# Fitting a nanobody to the helices of ENY2

A lone tryptophan sits in a largely helical, hydrophobic patch on the target, the transcription and mRNA export factor ENY2 from Trichinella, possibly represented here by a single domain. The binder is a nanobody that meets this patch mainly through its three variable loops, CDR1 to CDR3.

Target sequence: MSNRITDNIEKRLIETGERERLTELLRSLLRSSNWAEKVREECLKIIQRDGIDGITVETVVTEILPTARRLVPESIKRQLLEQLQQFCEEETE

Starting nanobody: QVQLQESGGGLVQAGGSLRLSCAASGSTSGILFMGWYRQAPGKEREFVAGILSNGNLFYADSVKGRFTISRDNAKNTVYLQMNSLKPEDTAVYYCAVLVLDLDVGPPIRVSINQYWGQGTQVTVSS

Structure prediction before any mutation:
């Protein structure tokens, strides 16, 4: 049941343009925050820890991706979740 | 995109000095690292010296005490002062920059892109 409802909601998000709108909102909120600066600081920590000779770009990217996702401010996550919940209520009635 | 312009190479006698510069332009806000690599004929490209955006410095063992890297943040330019040059320092020297790129599309994507200059020849004669 929930998978069919989730698939229908995702399709509706795309069809109505809401997915693109929420993506642009996320981009705007992250640009106005210090998120990118925090991710860069974590990258520098990895490079300093392992050194230039002991690390590859691929290794840094692999390690930093979960951290970059975790560093998204909770207030931004909450705002997006609230709008997504409102969309789901309007579409499922 | 980042564009790099190197200068300062040339021919010098052993024991002499040269100063290389590399200016970065374009989208420079994500720079993690600026540095120098070199490639001698018949050899693989090797790291020489670099500076992280937080100011931390790195040197290859073969150049420690002889080469000094520095940065002018206002100009996004790094310099390599090369003293006590030896014939084995003869190589094409390349400026390199690592840039963090964050894409916030679903899902969030992270990449690190490497940009290279065209290289400048350093020749040390005995």
């Amino acid at each position: 049941m929930s998978n069919r409802i989730t698939d229908n909601i995702e399709k509706r998000l795309i069809e109505t343009g809401e997915r693109e709108r929420l993506t642009e909102l996320l981009r705007s909120l992250l640009r106005s925050s210090n998120w990118a600066e925090k991710v860069r600081e974590e990258c520098l920590k990895i490079i300093q820890r392992d050194g230039i000779d002991g690390i590859t770009v691929e290794t840094v990217v692999t390690e930093i991706l979960p951290t970059a996702r975790r560093l998204v401010p909770e207030s931004i996550k909450r705002q997006l979740l609230e709008q997504l919940q409102q969309f789901c209520e309007e579409e499922t009635e | 995109q980042v564009q790099l312009q190197e200068s300062g190479g040339g021919l010098v006698q052993a024991g002499g000095s040269l100063r290389l510069s590399c200016a970065a332009s374009g989208s420079t806000s994500g720079i993690l690292f600026m540095g120098w690599y070199r490639q001698a004929p018949g050899k693989e490209r090797e790291f020489v010296a670099g500076i992280l955006s937080n100011g931390n410095l790195f040197y290859a063992d073969s150049v420690k005490g002889r080469f000094t890297i520095s940065r002018d943040n206002a100009k996004n330019t790094v310099y390599l002062q090369m003293n006590s040059l030896k014939p084995e320092d003869t190589a094409v020297y390349y400026c390199a920059v690592l840039v963090l790129d964050l894409d916030v599309g679903p899902p969030i994507r992270v990449s690190i892109n490497q940009y290279w200059g065209q290289g400048t020849q350093v020749t040390v004669s005995s």

All structures and binding effects here are computed predictions, not experimental findings. Residues are numbered sequentially along each chain, without an antibody numbering scheme. Each variant makes one mutation in the nanobody and is compared with the best design so far.

## 1. Position 100 in CDR3

Could tryptophan in place of Leu100 weaken the interaction with the target? Yes, it is predicted to weaken it greatly. The leucine nestles against the target's Val39, Arg40 and Cys43, whereas the variant has no reliable docking arrangement. The double ring is probably too large for this spot, and the leucine stays.

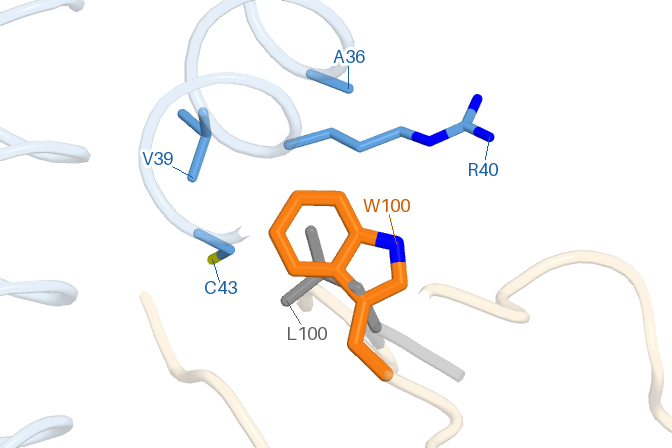
Tryptophan in place of Leu100 near the target's Val39, Arg40 and Cys43, with the old side chain gray, the new one orange and target residues blue. The close-ups each come from a single predicted structure, whose polar contacts are dashed; the text goes by what most predictions agree on, which may be fewer bonds.

## 2. Position 54 in CDR2

With arginine in place of Asn54, does binding drop? Yes, predicted binding drops, so the mutation is discarded. The asparagine rests on the target's Leu44 and hydrogen-bonds to its Gln48. With arginine, the nanobody cannot be placed with confidence, perhaps because a long, charged side chain fits poorly there.

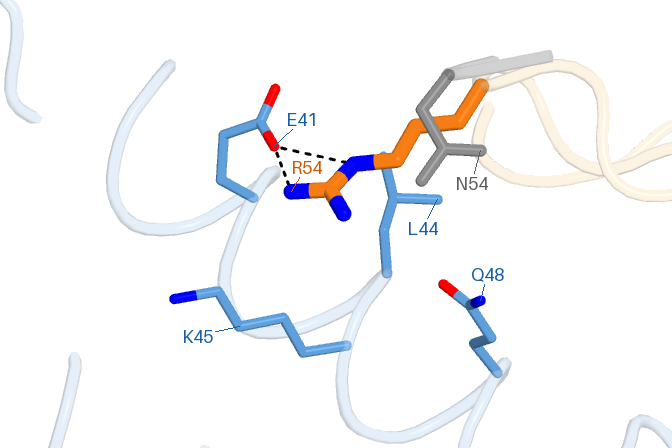
Arginine in place of Asn54, with the target's Glu41, Leu44, Lys45 and Gln48.

## 3. Position 106 in CDR3

What does alanine in place of Pro106 do to the strength of the complex? Nothing notable, in the prediction. Proline leans on the target's Thr23, while alanine only grazes its Arg19, and the nanobody's Ser53 loses a hydrogen bond to the target's Arg40. Neither lost contact seems essential, but with no gain, proline remains.

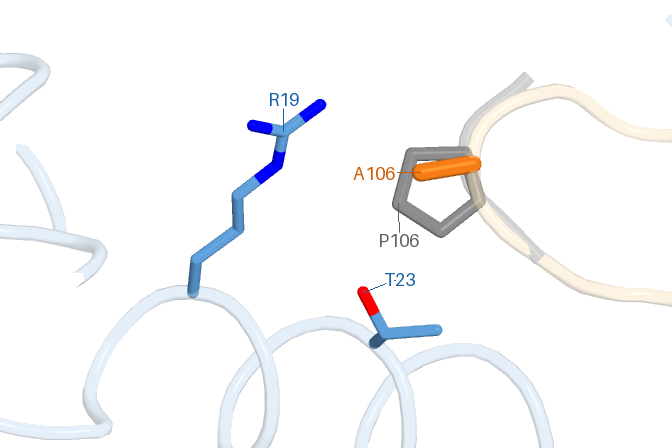
Alanine in place of Pro106, with the target's Arg19 and Thr23.

## 4. Position 110 in CDR3

Could asparagine in place of Val110 weaken the interaction? Unlikely; it should stay similar. Valine lies against the target's Ile64 and Leu65, but the polar asparagine finds no lasting partner. The nanobody's Leu100 and Val104 also lose some packing, while its Arg109 gains contact with the target's Val61. That gain may offset the losses. Valine is kept.

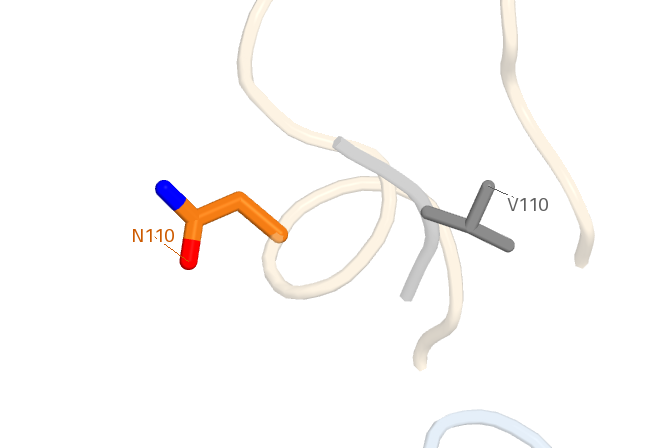
Asparagine in place of Val110, with the old binder laid onto the new pose and no target residue close enough to draw.

## 5. Position 105 in CDR3

With tryptophan in place of Gly105, does binding drop? Yes, it is expected to fall, and glycine stays. Glycine just brushes the target's Thr23 and Arg27, and the variant yields no trustworthy placement. The loop may need glycine's small size or its flexible backbone.

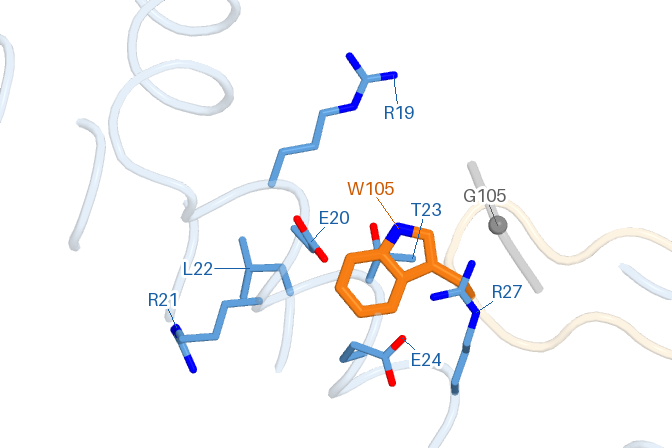
Tryptophan in place of Gly105, with the variant laid onto the earlier design's pose beside the target's Arg19 to Glu24 and Arg27.

## 6. Position 113 in CDR3

What does tyrosine in place of Asn113 do to the complex? It strengthens the modelled complex, making this the best design so far. Neither residue touches the target consistently. A hydrogen bond appears between the nanobody's Asn56 and the target's Gln48, but local contacts do not explain the gain.

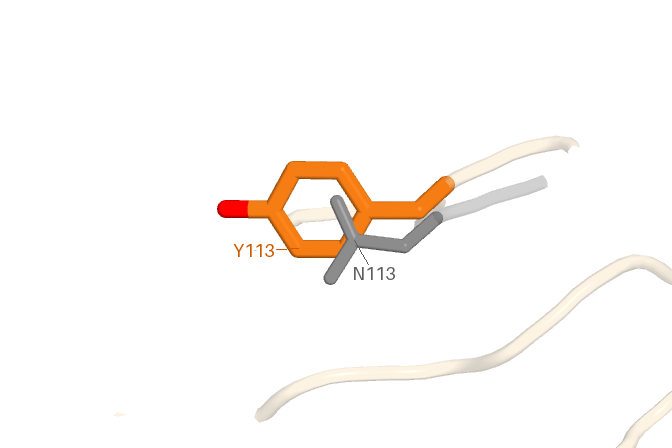
Tyrosine in place of Asn113, with no target residue close enough to draw.

## 7. Position 56 in CDR2

Could glycine in place of Asn56 weaken the interaction? Unlikely; it should strengthen it, and Gly56 is carried forward alongside Tyr113. Asparagine presses against and hydrogen-bonds to the target's Gln48, which glycine hardly reaches. Meanwhile, the nanobody's Phe58 gains contact with the target's Gly51. Removing the side chain may let CDR2 settle more snugly, outweighing the lost bond.

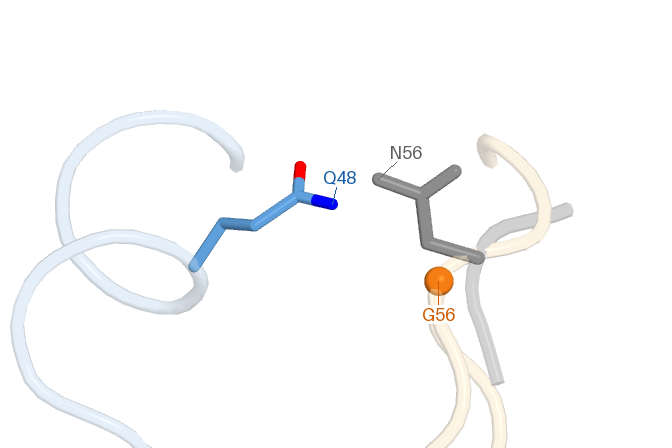
Glycine in place of Asn56, with the target's Gln48.

## 8. Position 98 in CDR3

With proline in place of Leu98, does binding drop? No, predicted binding holds steady, and the mutation is not adopted. Leucine only skims the target's Ile52 and Val57, so proline gives up little by losing touch. The nanobody's Phe33, Phe47 and Leu52 gain contacts with the target's Ile47, Asp53 and Ile52, respectively, to no evident benefit.

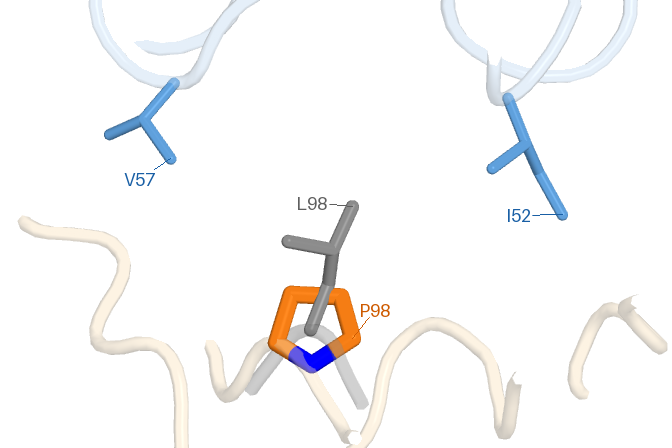
Proline in place of Leu98, with the target's Ile52 and Val57.

## 9. Position 33 in CDR1

What does tryptophan in place of Phe33 do to the complex? Its computed strength hardly changes, so phenylalanine stays. Both aromatic side chains cover the target's Ile52, suggesting that either ring can do this job. Elsewhere, the nanobody's Val104 loses contact with the target's tryptophan, Trp35.

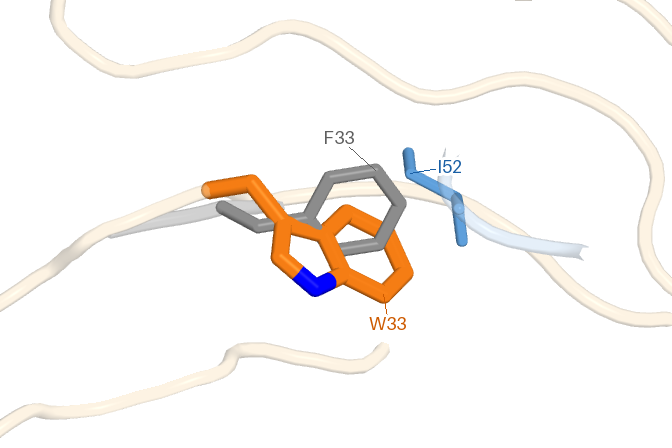
Tryptophan in place of Phe33, with the target's Ile52.

## 10. Position 54 in CDR2

Could valine in place of Asn54 weaken the interaction? Yes, it likely weakens it severely, and asparagine is retained. Valine cannot form asparagine's hydrogen bond to the target's Gln48, and the variant has no dependable binding geometry. Since arginine also fares poorly, the position may need a compact polar residue, or asparagine's ease in tight turns.

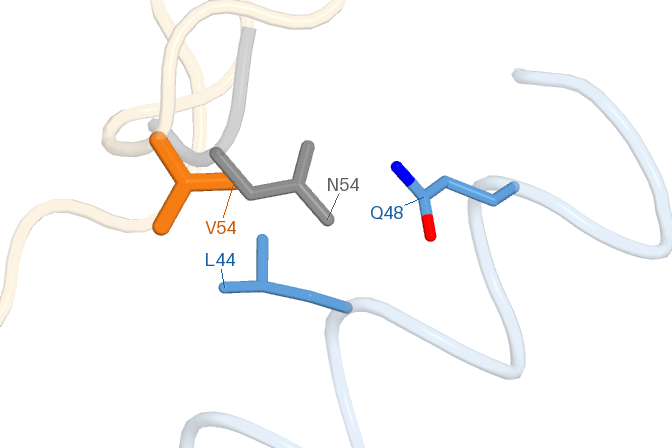
Valine in place of Asn54, with the target's Leu44 and Gln48.

## 11. Position 29 in CDR1

With threonine in place of Ser29, does binding drop? No, it is expected to stay level. Both residues make only glancing contact with the target's Arg40, so the added methyl group apparently has little to grip. Serine remains.

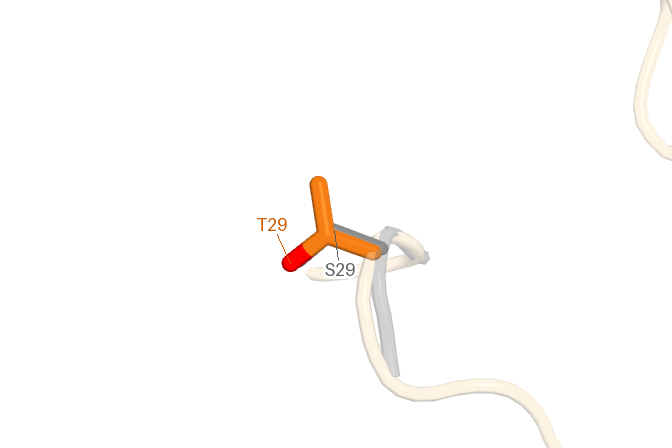
Threonine in place of Ser29, with no target residue close enough to draw.

## 12. Position 58 in CDR2

What does asparagine in place of Phe58 do to the complex? It is predicted to weaken it, so phenylalanine is kept. The ring spans the target's Gly51 and Ile52, while asparagine reaches only Ile52. The nanobody's Phe47 gains contact with the target's Asp53, which apparently cannot replace a broad nonpolar surface.

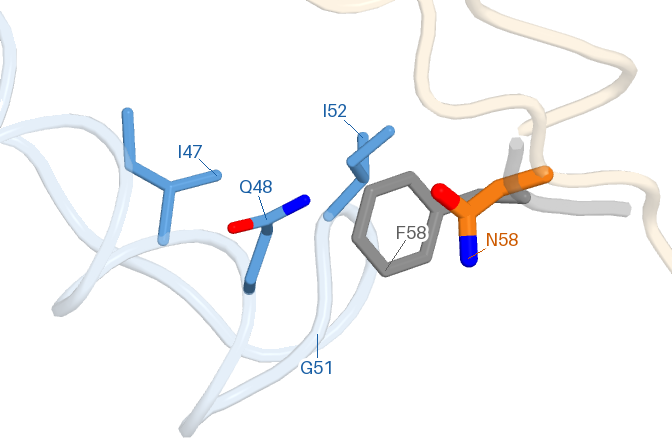
Asparagine in place of Phe58, with the target's Ile47, Gln48, Gly51 and Ile52.

## 13. Position 56 in CDR2

Could leucine in place of Gly56 weaken the interaction? Yes, it likely does, and glycine stays. Leucine presses on the target's Gln48, but the nanobody's Leu52 loses that same partner, and its Phe58 leaves the target's Gly51. A new backbone hydrogen bond from the nanobody's Ser29 to the target's Arg40 does not compensate. Like asparagine, leucine may hold its neighbors away from the target.

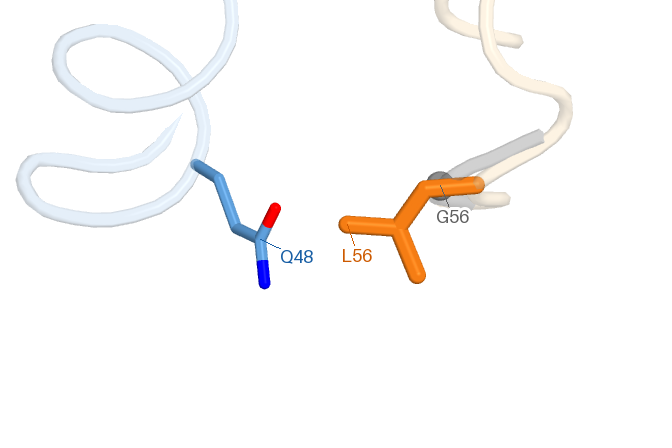
Leucine in place of Gly56, with the target's Gln48.

## 14. Position 100 in CDR3

With valine in place of Leu100, does binding drop? Yes, predicted binding falls sharply, and the mutation is set aside. Leucine reaches the target's Val39, Arg40 and Cys43, while the shorter valine scarcely meets Cys43. Together with the tryptophan result, this suggests a site closely matched to leucine's size and shape.

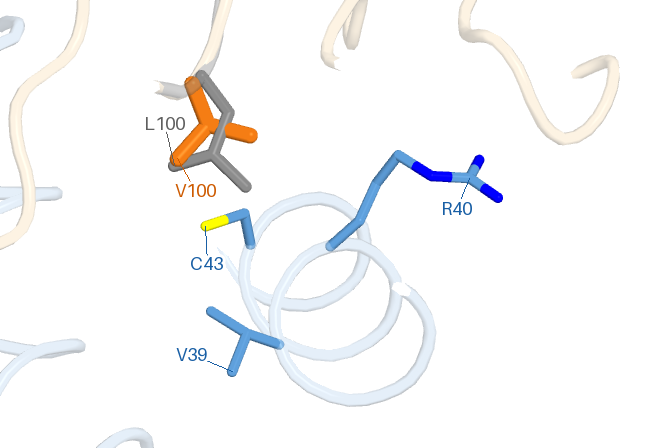
Valine in place of Leu100, with the target's Val39, Arg40 and Cys43.

## 15. Position 105 in CDR3

What does tryptophan in place of Gly105 do to the complex, now that Tyr113 and Gly56 are present? It weakens the modelled complex greatly, so glycine remains. Glycine lightly touches the target's Thr23 and Arg27, and tryptophan merely grazes these and Arg19. The ring gains no real packing and may distort the loop.

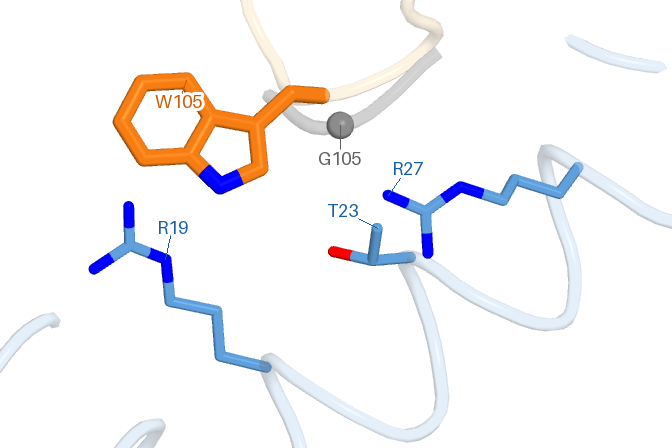
Tryptophan in place of Gly105, with the target's Arg19, Thr23 and Arg27.

## 16. Position 32 in CDR1

Could phenylalanine in place of Leu32 weaken the interaction? Yes, a large loss is predicted, and leucine is kept. Leucine fits among the target's Arg40, Cys43, Leu44 and Ile47, whereas the variant's placement is uncertain. A larger, rigid ring probably cannot follow the same contours.

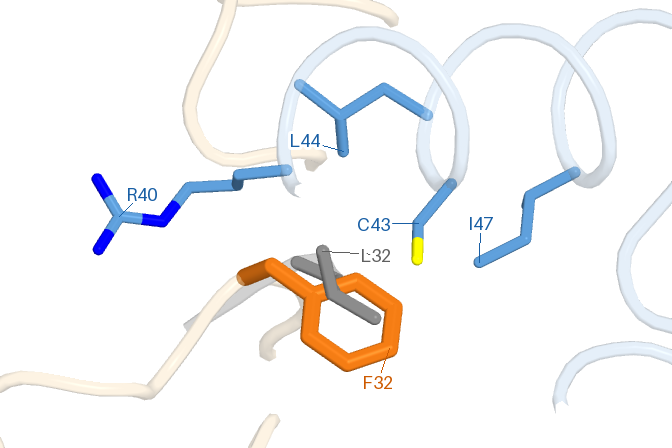
Phenylalanine in place of Leu32, with the target's Arg40, Cys43, Leu44 and Ile47.

## 17. Position 107 in CDR3

With alanine in place of Pro107, does binding drop? No, predicted binding climbs, and the mutation is kept. Proline brushes the target's Arg69, while alanine makes no persistent contact. The nanobody's Pro106 leaves the target's Thr23, and the backbone of its Val104 gains a hydrogen bond to the target's Arg27. Removing proline's rigid ring may free the loop to make that bond.

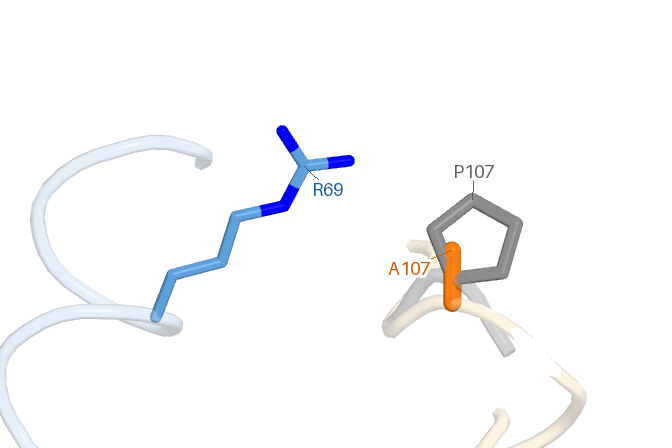
Alanine in place of Pro107, with the target's Arg69.

## What ENY2 wants from a binder

The best design overall carries Gly56, Ala107 and Tyr113. It has a confidently modelled interface and is predicted to bind far better than the starting nanobody.

Final nanobody: QVQLQESGGGLVQAGGSLRLSCAASGSTSGILFMGWYRQAPGKEREFVAGILSNGGLFYADSVKGRFTISRDNAKNTVYLQMNSLKPEDTAVYYCAVLVLDLDVGPAIRVSIYQYWGQGTQVTVSS

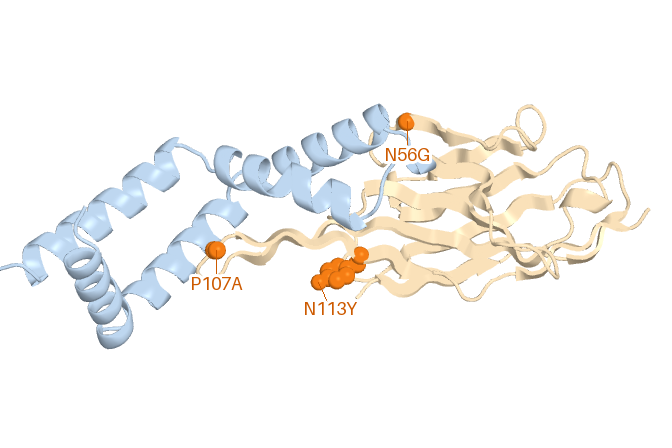
The whole final complex, with the target pale blue, the binder pale orange and side chains that differ from the start as orange spheres.

The predictions favor leucines at nanobody positions 32 and 100, against the target helix running from Val39 to Ile47. They also favor aromatic rings at positions 33 and 58 over the target's Ile52. Asparagine is preferred at 54, although in the final model it rests on the target's Leu44 without the earlier hydrogen bond.

The nanobody's Leu102, Val104 and Ile108 surround the target's Trp35, its Leu52 covers the target's Leu44 and Ile47, and its Ile112 meets the target's Val57, Val60 and Val61. These hydrophobic contacts look important, though none of the five nanobody residues is tested by mutation.

Away from that core, the predictions favor glycine at nanobody positions 56 and 105, alanine at 107 and tyrosine at 113, all with little or no target contact of their own. They argue against larger rings at 32 and 100, a shorter side chain at 100, arginine or valine at 54, asparagine at 58, and added bulk at either glycine.